The target was ribonuclease P protein component 4 from Candidatus Micrarchaeota, a subunit of the enzyme that trims precursor tRNA. Its binding site combined a largely hydrophobic patch of strands with polar and charged residues on nearby loops and helices.

Target sequence: MDSRRKNIIKSSVSSSIEKLLNQSRTAYSDGNLTRSIRYVRMAFELLKKHKVKLPAELKNSFCRKCCLIWIPDKTLKIKFDTKNNCLRVVCNCGYSKRL

Starting nanobody: QVQLQESGGGLVQPGGSLRLSCIASGRVLDENDIGWFRQVPGKERTFVSGIIVSLGTTYYVNSVKGRFTISRDRAKNTVYLQMNSLKPEDTAVYYCAATGPDGAFGYWGQGTQVTVSS

All structures and binding outcomes here were computed by a model, not measured. Numbering runs sequentially along each chain, not by an antibody scheme. Edited residues always belong to the binder, and the partners they touch to the target.

Trial 1 made Ser54Asn, Leu55His and Gly56Asn in CDR2. The Ser54 backbone had hydrogen-bonded to target Asn60, Leu55 had nestled among Asn60, Ile78, Val89 and Leu99, and Gly56 had grazed Glu57. The predicted verdict was roughly unchanged binding, so the starting design remained the current lead. None of the new residues made steady contact, but the binder adopted a different pose, so this said little about tolerance in the original one.

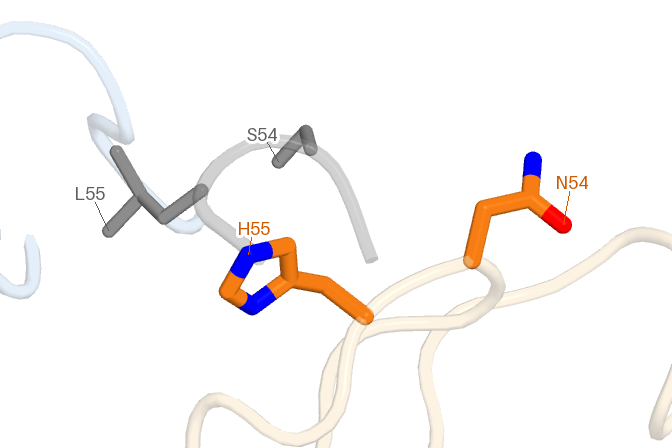
Leu55His and Ser54Asn appear with the old binder laid onto the new pose, old side chains gray and new ones orange, with no target residue (otherwise blue) close enough to draw. These views use one predicted model apiece and draw its polar contacts as dashes; the text follows the consensus of the predictions, so the two can differ.

Trial 2 combined Leu55Pro, Tyr59Leu and, in CDR3, Gly103Pro. Leu55 had occupied its hydrophobic patch, Tyr59 had touched target Pro72, Asp73 and Ile78, and Gly103 had skimmed Cys86, Arg98 and Leu99. These edits yielded a far looser predicted binder. No reliable pose emerged; the prolines may have distorted the loops.

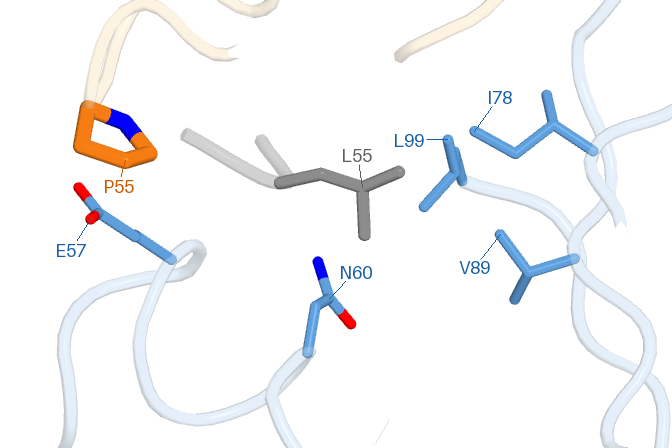
Leu55Pro is laid onto the earlier pose beside target Asn60, Ile78, Val89 and Leu99.

Trial 3 introduced Glu31Asp and Asp33Asn in CDR1, where neither residue had a steady partner, and Gly56Arg beside target Glu57. Binding was expected to strengthen, and this became the current lead. Asn33 hydrogen-bonded to the backbone of target Leu99, and Arg56 formed a salt bridge with Glu57. Both plausibly helped: an amide can donate a hydrogen bond where aspartate cannot, and arginine complements an acid.

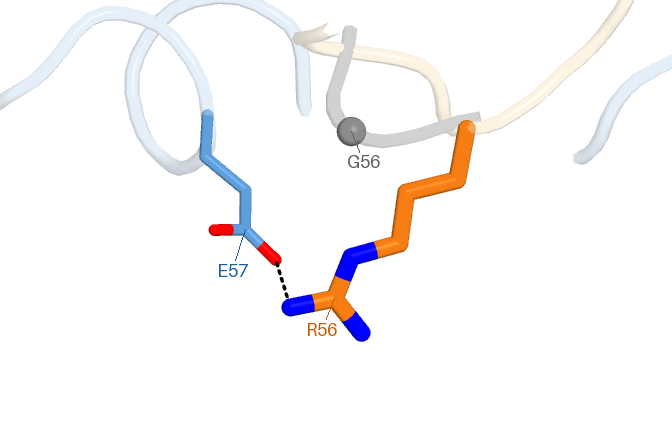
Gly56Arg is shown with target Glu57.

Trial 4 tried Ser54Trp, Tyr59Met and Ala104Glu. Ser54 had hydrogen-bonded to target Asn60, Tyr59 had rested on Ile78, Lys79 and Leu87, and Ala104 had brushed Arg98 and its surroundings. The edits left the modelled hold looser than the current lead's. Packing persisted, but the serine's hydrogen bond and that of binder Asn33 disappeared, which may explain the decline.

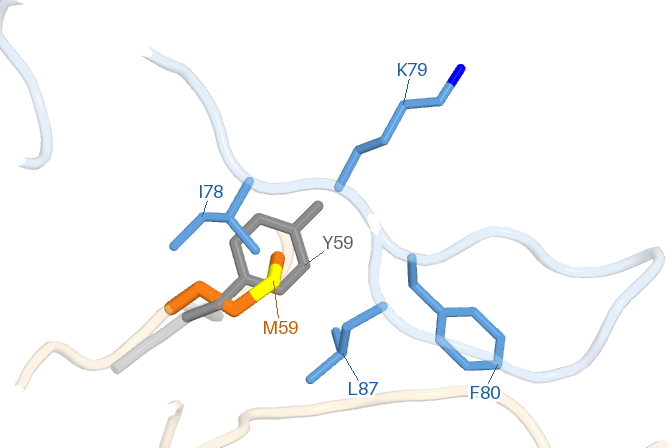
Tyr59Met is shown with target Ile78, Lys79, Phe80 and Leu87.

Trial 5 made Ile52Val, Gly103Asp and Phe105Met. Ile52 had touched target Leu87 and Leu99, Gly103 had grazed Leu99, and Phe105 had lain against Phe80 and Leu87 while pairing backbones with Asn85. The computed verdict was greatly reduced binding. Met105 kept the pairing but lost Phe80, Val52 reached only Ile78, and Asp103 made little contact. Thinner hydrophobic packing was a likely cause.

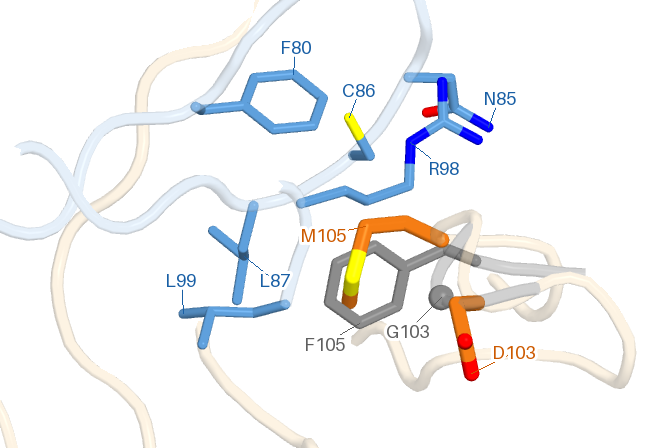
Phe105Met and Gly103Asp are shown with target Phe80, Asn85, Leu87 and Leu99.

Trial 6 combined Asn32Asp, Arg56Gly and Ala104Arg. Asn32 had lacked a steady partner, Arg56 had paired with target Glu57, and Ala104 had brushed Arg98. The result was a much weaker predicted binder. Asp32 stayed unengaged, Arg104 approached the like-charged Arg98, and both the Glu57 salt bridge and binder Asn33's hydrogen bond vanished. Those losses plausibly contributed.

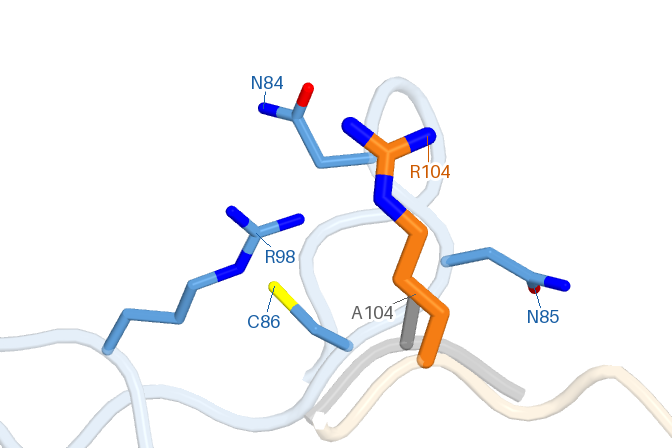
Ala104Arg is shown with target Asn84, Asn85, Cys86 and Arg98.

Trial 7 introduced Val28Thr, Val53Pro and Ala104Arg. Neither valine had made steady contact, and Ala104 had only skimmed the target. Binding was expected to strengthen, and this became the current lead. Arg104 hydrogen-bonded to the backbone of target Asn84 and lay against Arg98 despite their shared charge. Pro53 grazed Glu57, and binder Asp31 and Phe105 gained target Ala56 and Cys86, respectively. Given trial 6, the arginine's value probably depended on its accompanying edits.

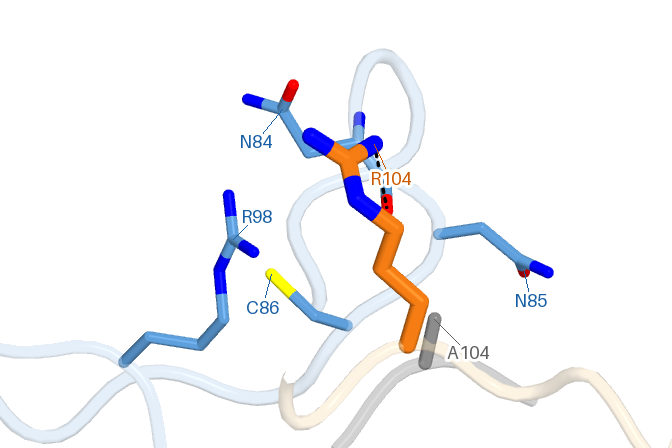
Ala104Arg is shown beside target Asn84, Asn85, Cys86 and Arg98.

Trial 8 tried Thr57Ser, Arg104Val and Phe105Trp. Thr57 had touched target Pro72, Arg104 had engaged Asn84 and Arg98, and Phe105 had sat among Phe80, Asn85, Cys86 and Leu87. The edits loosened the predicted hold. Ser57 kept Pro72, but Val104 touched only Asn85, and Trp105 lost Phe80 and Cys86, suggesting a poorer CDR3 fit.

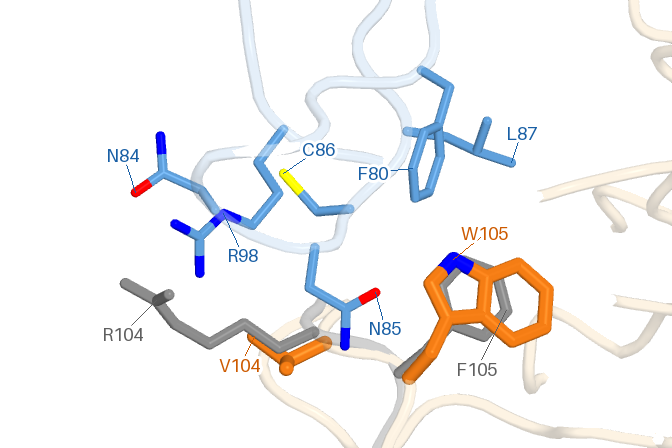
Phe105Trp and Arg104Val are shown with target Phe80, Asn84, Asn85, Leu87 and Arg98.

Trial 9 made Tyr59Lys, Asp102Thr and Phe105Val. Tyr59 had covered target Ile78 and Leu87, the Asp102 backbone had bonded to Arg98, and Phe105 had spanned Phe80 and Leu87. The predicted verdict was sharply reduced binding. Thr102 kept its bond and Lys59 gained one to the Ile78 backbone, but Lys59 lost Leu87 and Val105 retained only Asn85. Hydrogen bonds apparently could not replace the aromatic packing.

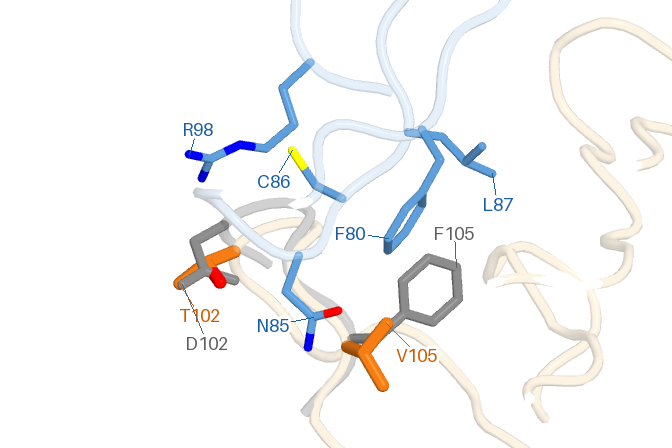
Phe105Val and Asp102Thr are shown with target Phe80, Asn85, Leu87 and Arg98.

Trial 10 combined Ser54Leu, Arg56Trp and Phe105Tyr. Ser54 had bonded to target Asn60, Arg56 had leaned on Glu57 near Arg25, and Phe105 had filled its site by Phe80. These edits yielded a far looser modelled binder. Leu54 touched Ala56 and Glu57 instead of Asn60, Trp56 met Glu57 without a complementary charge, and Tyr105 lost Cys86. This polar edge may have been ill suited to hydrophobic bulk.

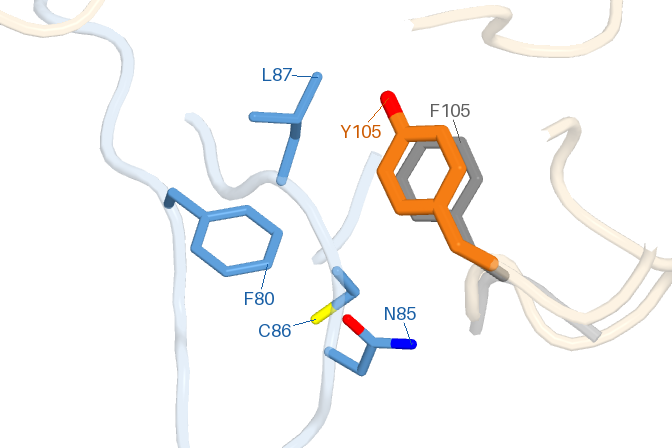
Phe105Tyr is shown with target Phe80, Asn85, Cys86 and Leu87.

Trial 11 introduced Thr28Ser, Asp31Thr and Arg56Gly. Thr28 had lacked a steady partner, Asp31 had touched target Ala56, and Arg56 had lain along Glu57. Binding was expected to weaken greatly. Ser28 and Thr31 made no lasting contact, Gly56 hardly reached Glu57, and neighbouring CDR2 packing thinned. As in trial 6, removing the arginine was a plausible cause.

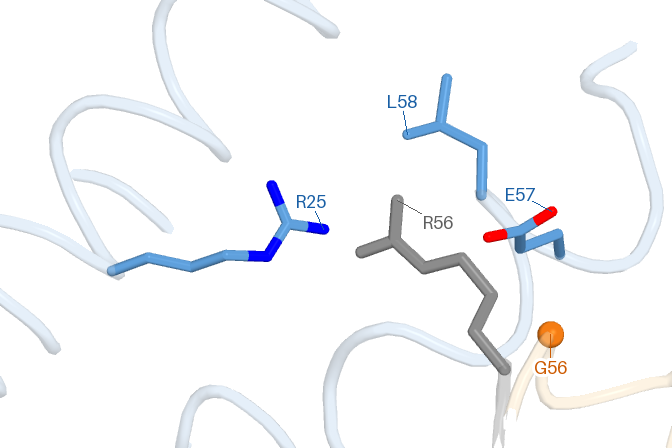
Arg56Gly is shown with target Arg25, Glu57 and Leu58.

Trial 12 tried Asn33Lys, Ser54Gly and Gly103Arg. Asn33 and Ser54 had hydrogen-bonded to target Leu99 and Asn60, respectively, while Gly103 had made only glancing contact. The edits left the computed hold much looser. Lys33 touched Leu99 and Arg103 bonded to the Arg98 backbone, but both original hydrogen bonds were gone, perhaps outweighing the gains.

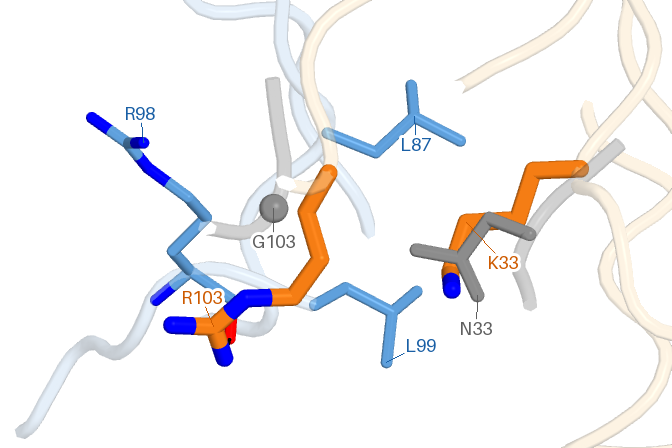
Gly103Arg and Asn33Lys are shown with target Leu87, Arg98 and Leu99.

Trial 13 made Leu29Ile, Asp31Thr and Ile34Met in CDR1. Of these, only Asp31 had a steady partner, target Ala56. The predicted verdict was essentially unchanged binding, and the current lead stayed. None of the replacements engaged the target, so the Ala56 contact seemed dispensable, which pointed further toward Arg56Gly in trial 11.

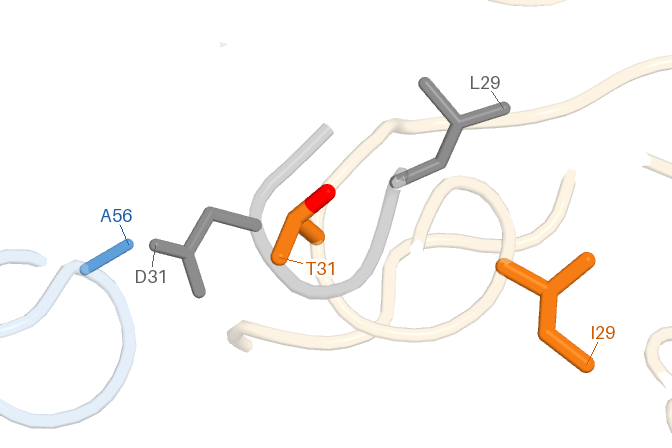
Asp31Thr and Leu29Ile are shown with target Ala56.

Trial 14 combined Asp31Gly, Asn33Asp and Asp102Ser, whose original residues had contacted target Ala56, Leu99 and Arg98, respectively. This produced a far weaker predicted binder. Gly31 and Ser102 lost their partners, and Asp33 merely grazed Leu87 and Leu99. Aspartate's inability to donate the asparagine's hydrogen bond probably contributed.

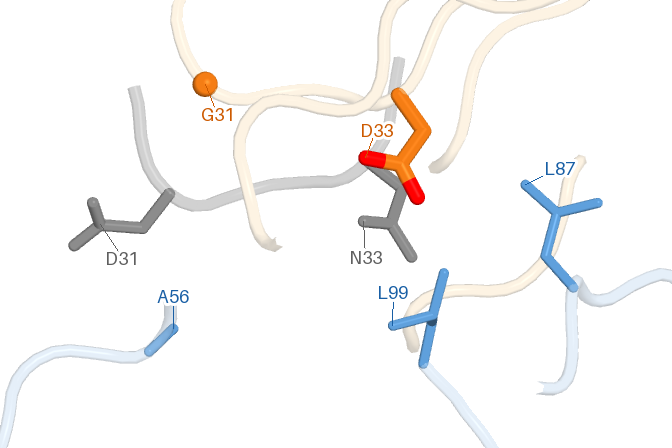
Asn33Asp and Asp31Gly are shown with target Ala56, Leu87 and Leu99.

Trial 15 introduced Pro53Tyr, Ser54Val and Arg104Gln. Pro53 had skimmed target Glu57, while Ser54 and Arg104 had bonded to Asn60 and Asn84. Binding was expected to weaken greatly. Tyr53 found no steady partner, Val54 touched Ala56 and Asn60 without hydrogen bonding, and Gln104 scarcely engaged. Binder Asn33 also lost its bond, so eroded polar contacts were a likely explanation.

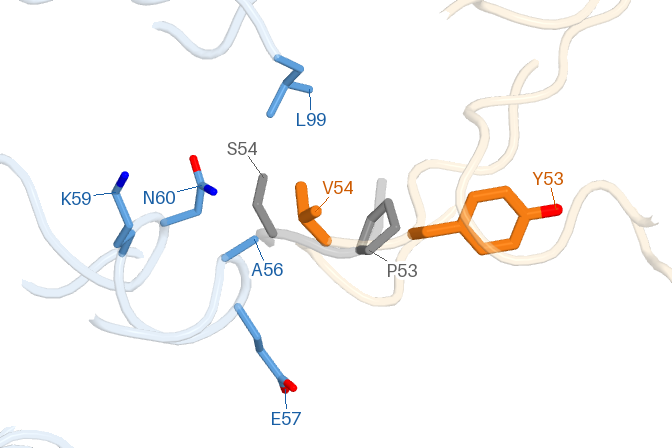
Ser54Val and Pro53Tyr are shown with target Ala56, Glu57, Lys59 and Asn60.

Trial 16 tried Gly103Leu, Arg104Ile and Phe105Met. Gly103 had brushed target Arg98 and Leu99, Arg104 had held Asn84 and Arg98, and Phe105 had sat by Phe80 and Leu87. The edits left the predicted hold looser. Leu103 pressed against Arg98 and Leu99, and Met105 kept the phenylalanine's partners, but Ile104 touched only Asn85. Losing the arginine's contacts or the aromatic ring may have been responsible.

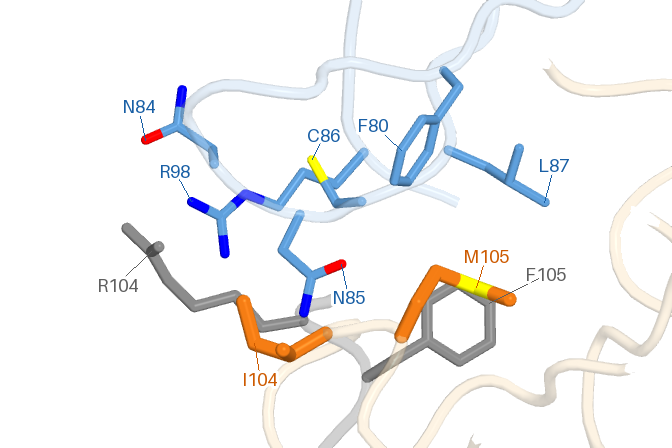
Phe105Met and Arg104Ile are shown with target Phe80, Asn84, Asn85, Leu87 and Arg98.

Trial 17 made Leu55Phe, Tyr59Trp and Asp102Glu. Leu55 had sat among target Asn60, Leu76, Ile78, Val89 and Leu99, Tyr59 on Ile78 and Leu87, and Asp102 against Arg98. The computed verdict was greatly reduced binding. Phe55 added Trp70 and Pro72, Trp59 traded Leu87 for a bond to the Ile78 backbone, and Glu102 kept its backbone bond. Binder Asn33 and Ile52 lost their contacts with target Leu99, suggesting that the larger rings displaced their neighbours.

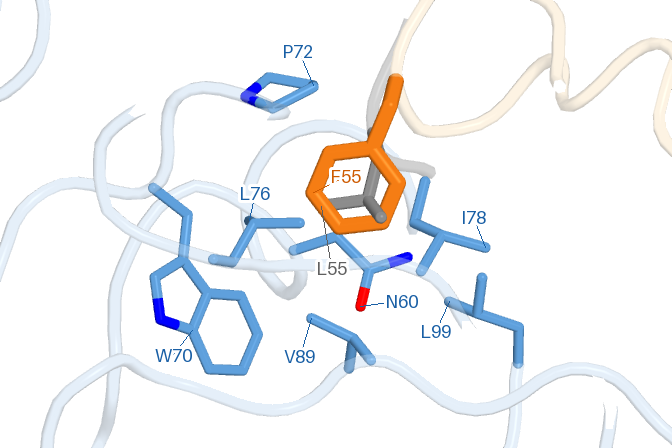
Leu55Phe is shown with target Trp70, Pro72, Leu76, Ile78, Val89 and Leu99.

Trial 18 combined Asp31Ile, Asn33Trp and Asp102Trp, at positions that had contacted target Ala56, Leu99 and Arg98. These edits yielded a far looser predicted binder. Both tryptophans preserved hydrogen bonds, but Ile31 lost Ala56, and binder Ile52 and Tyr59 came off target Leu87. The added bulk may have disturbed the central packing.

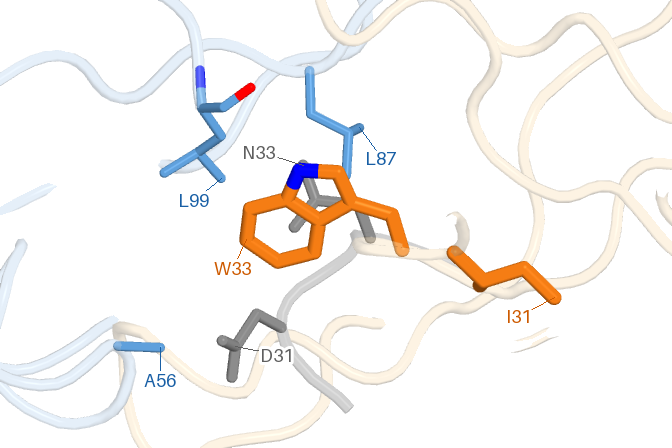
Asn33Trp and Asp31Ile are shown with target Ala56, Leu87 and Leu99.

The best design overall came from trial 7 and carried Val28Thr, Glu31Asp, Asp33Asn, Val53Pro, Gly56Arg and Ala104Arg. It was predicted to bind far better than the start, with a confidently modelled interface.

Final sequence: QVQLQESGGGLVQPGGSLRLSCIASGRTLDDNNIGWFRQVPGKERTFVSGIIPSLRTTYYVNSVKGRFTISRDRAKNTVYLQMNSLKPEDTAVYYCAATGPDGRFGYWGQGTQVTVSS

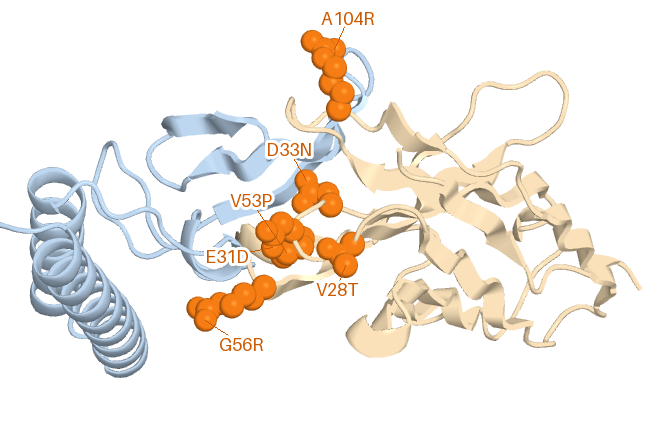
The final complex shows the target in pale blue and the binder in pale orange, with side chains that differ from the start as orange spheres.

The predictions favored a closely fitted hydrophobic centre. Binder Ile52, Leu55 and Tyr59 covered the patch around target Ile78, Leu87 and Leu99, while framework Phe37 and Phe47 joined binder Phe105 on target Phe80. Phe105 also paired backbones with target Asn85.

Around that centre, they favored specific polar partners on the binder: Asn33 for the backbone of target Leu99, a small hydroxyl at Ser54 for Asn60, Arg56 for Glu57, the Asp102 backbone for Arg98, and Arg104 for the Asn84 backbone. Modest changes at binder positions 29, 31 and 34 appeared tolerable. The predictions disfavored designs that replaced Phe105, returned position 56 to glycine, made position 54 hydrophobic, put charge or bulk at 33, or enlarged 55 and 59 together. Because edits always came in groups, each single-position preference remained an inference.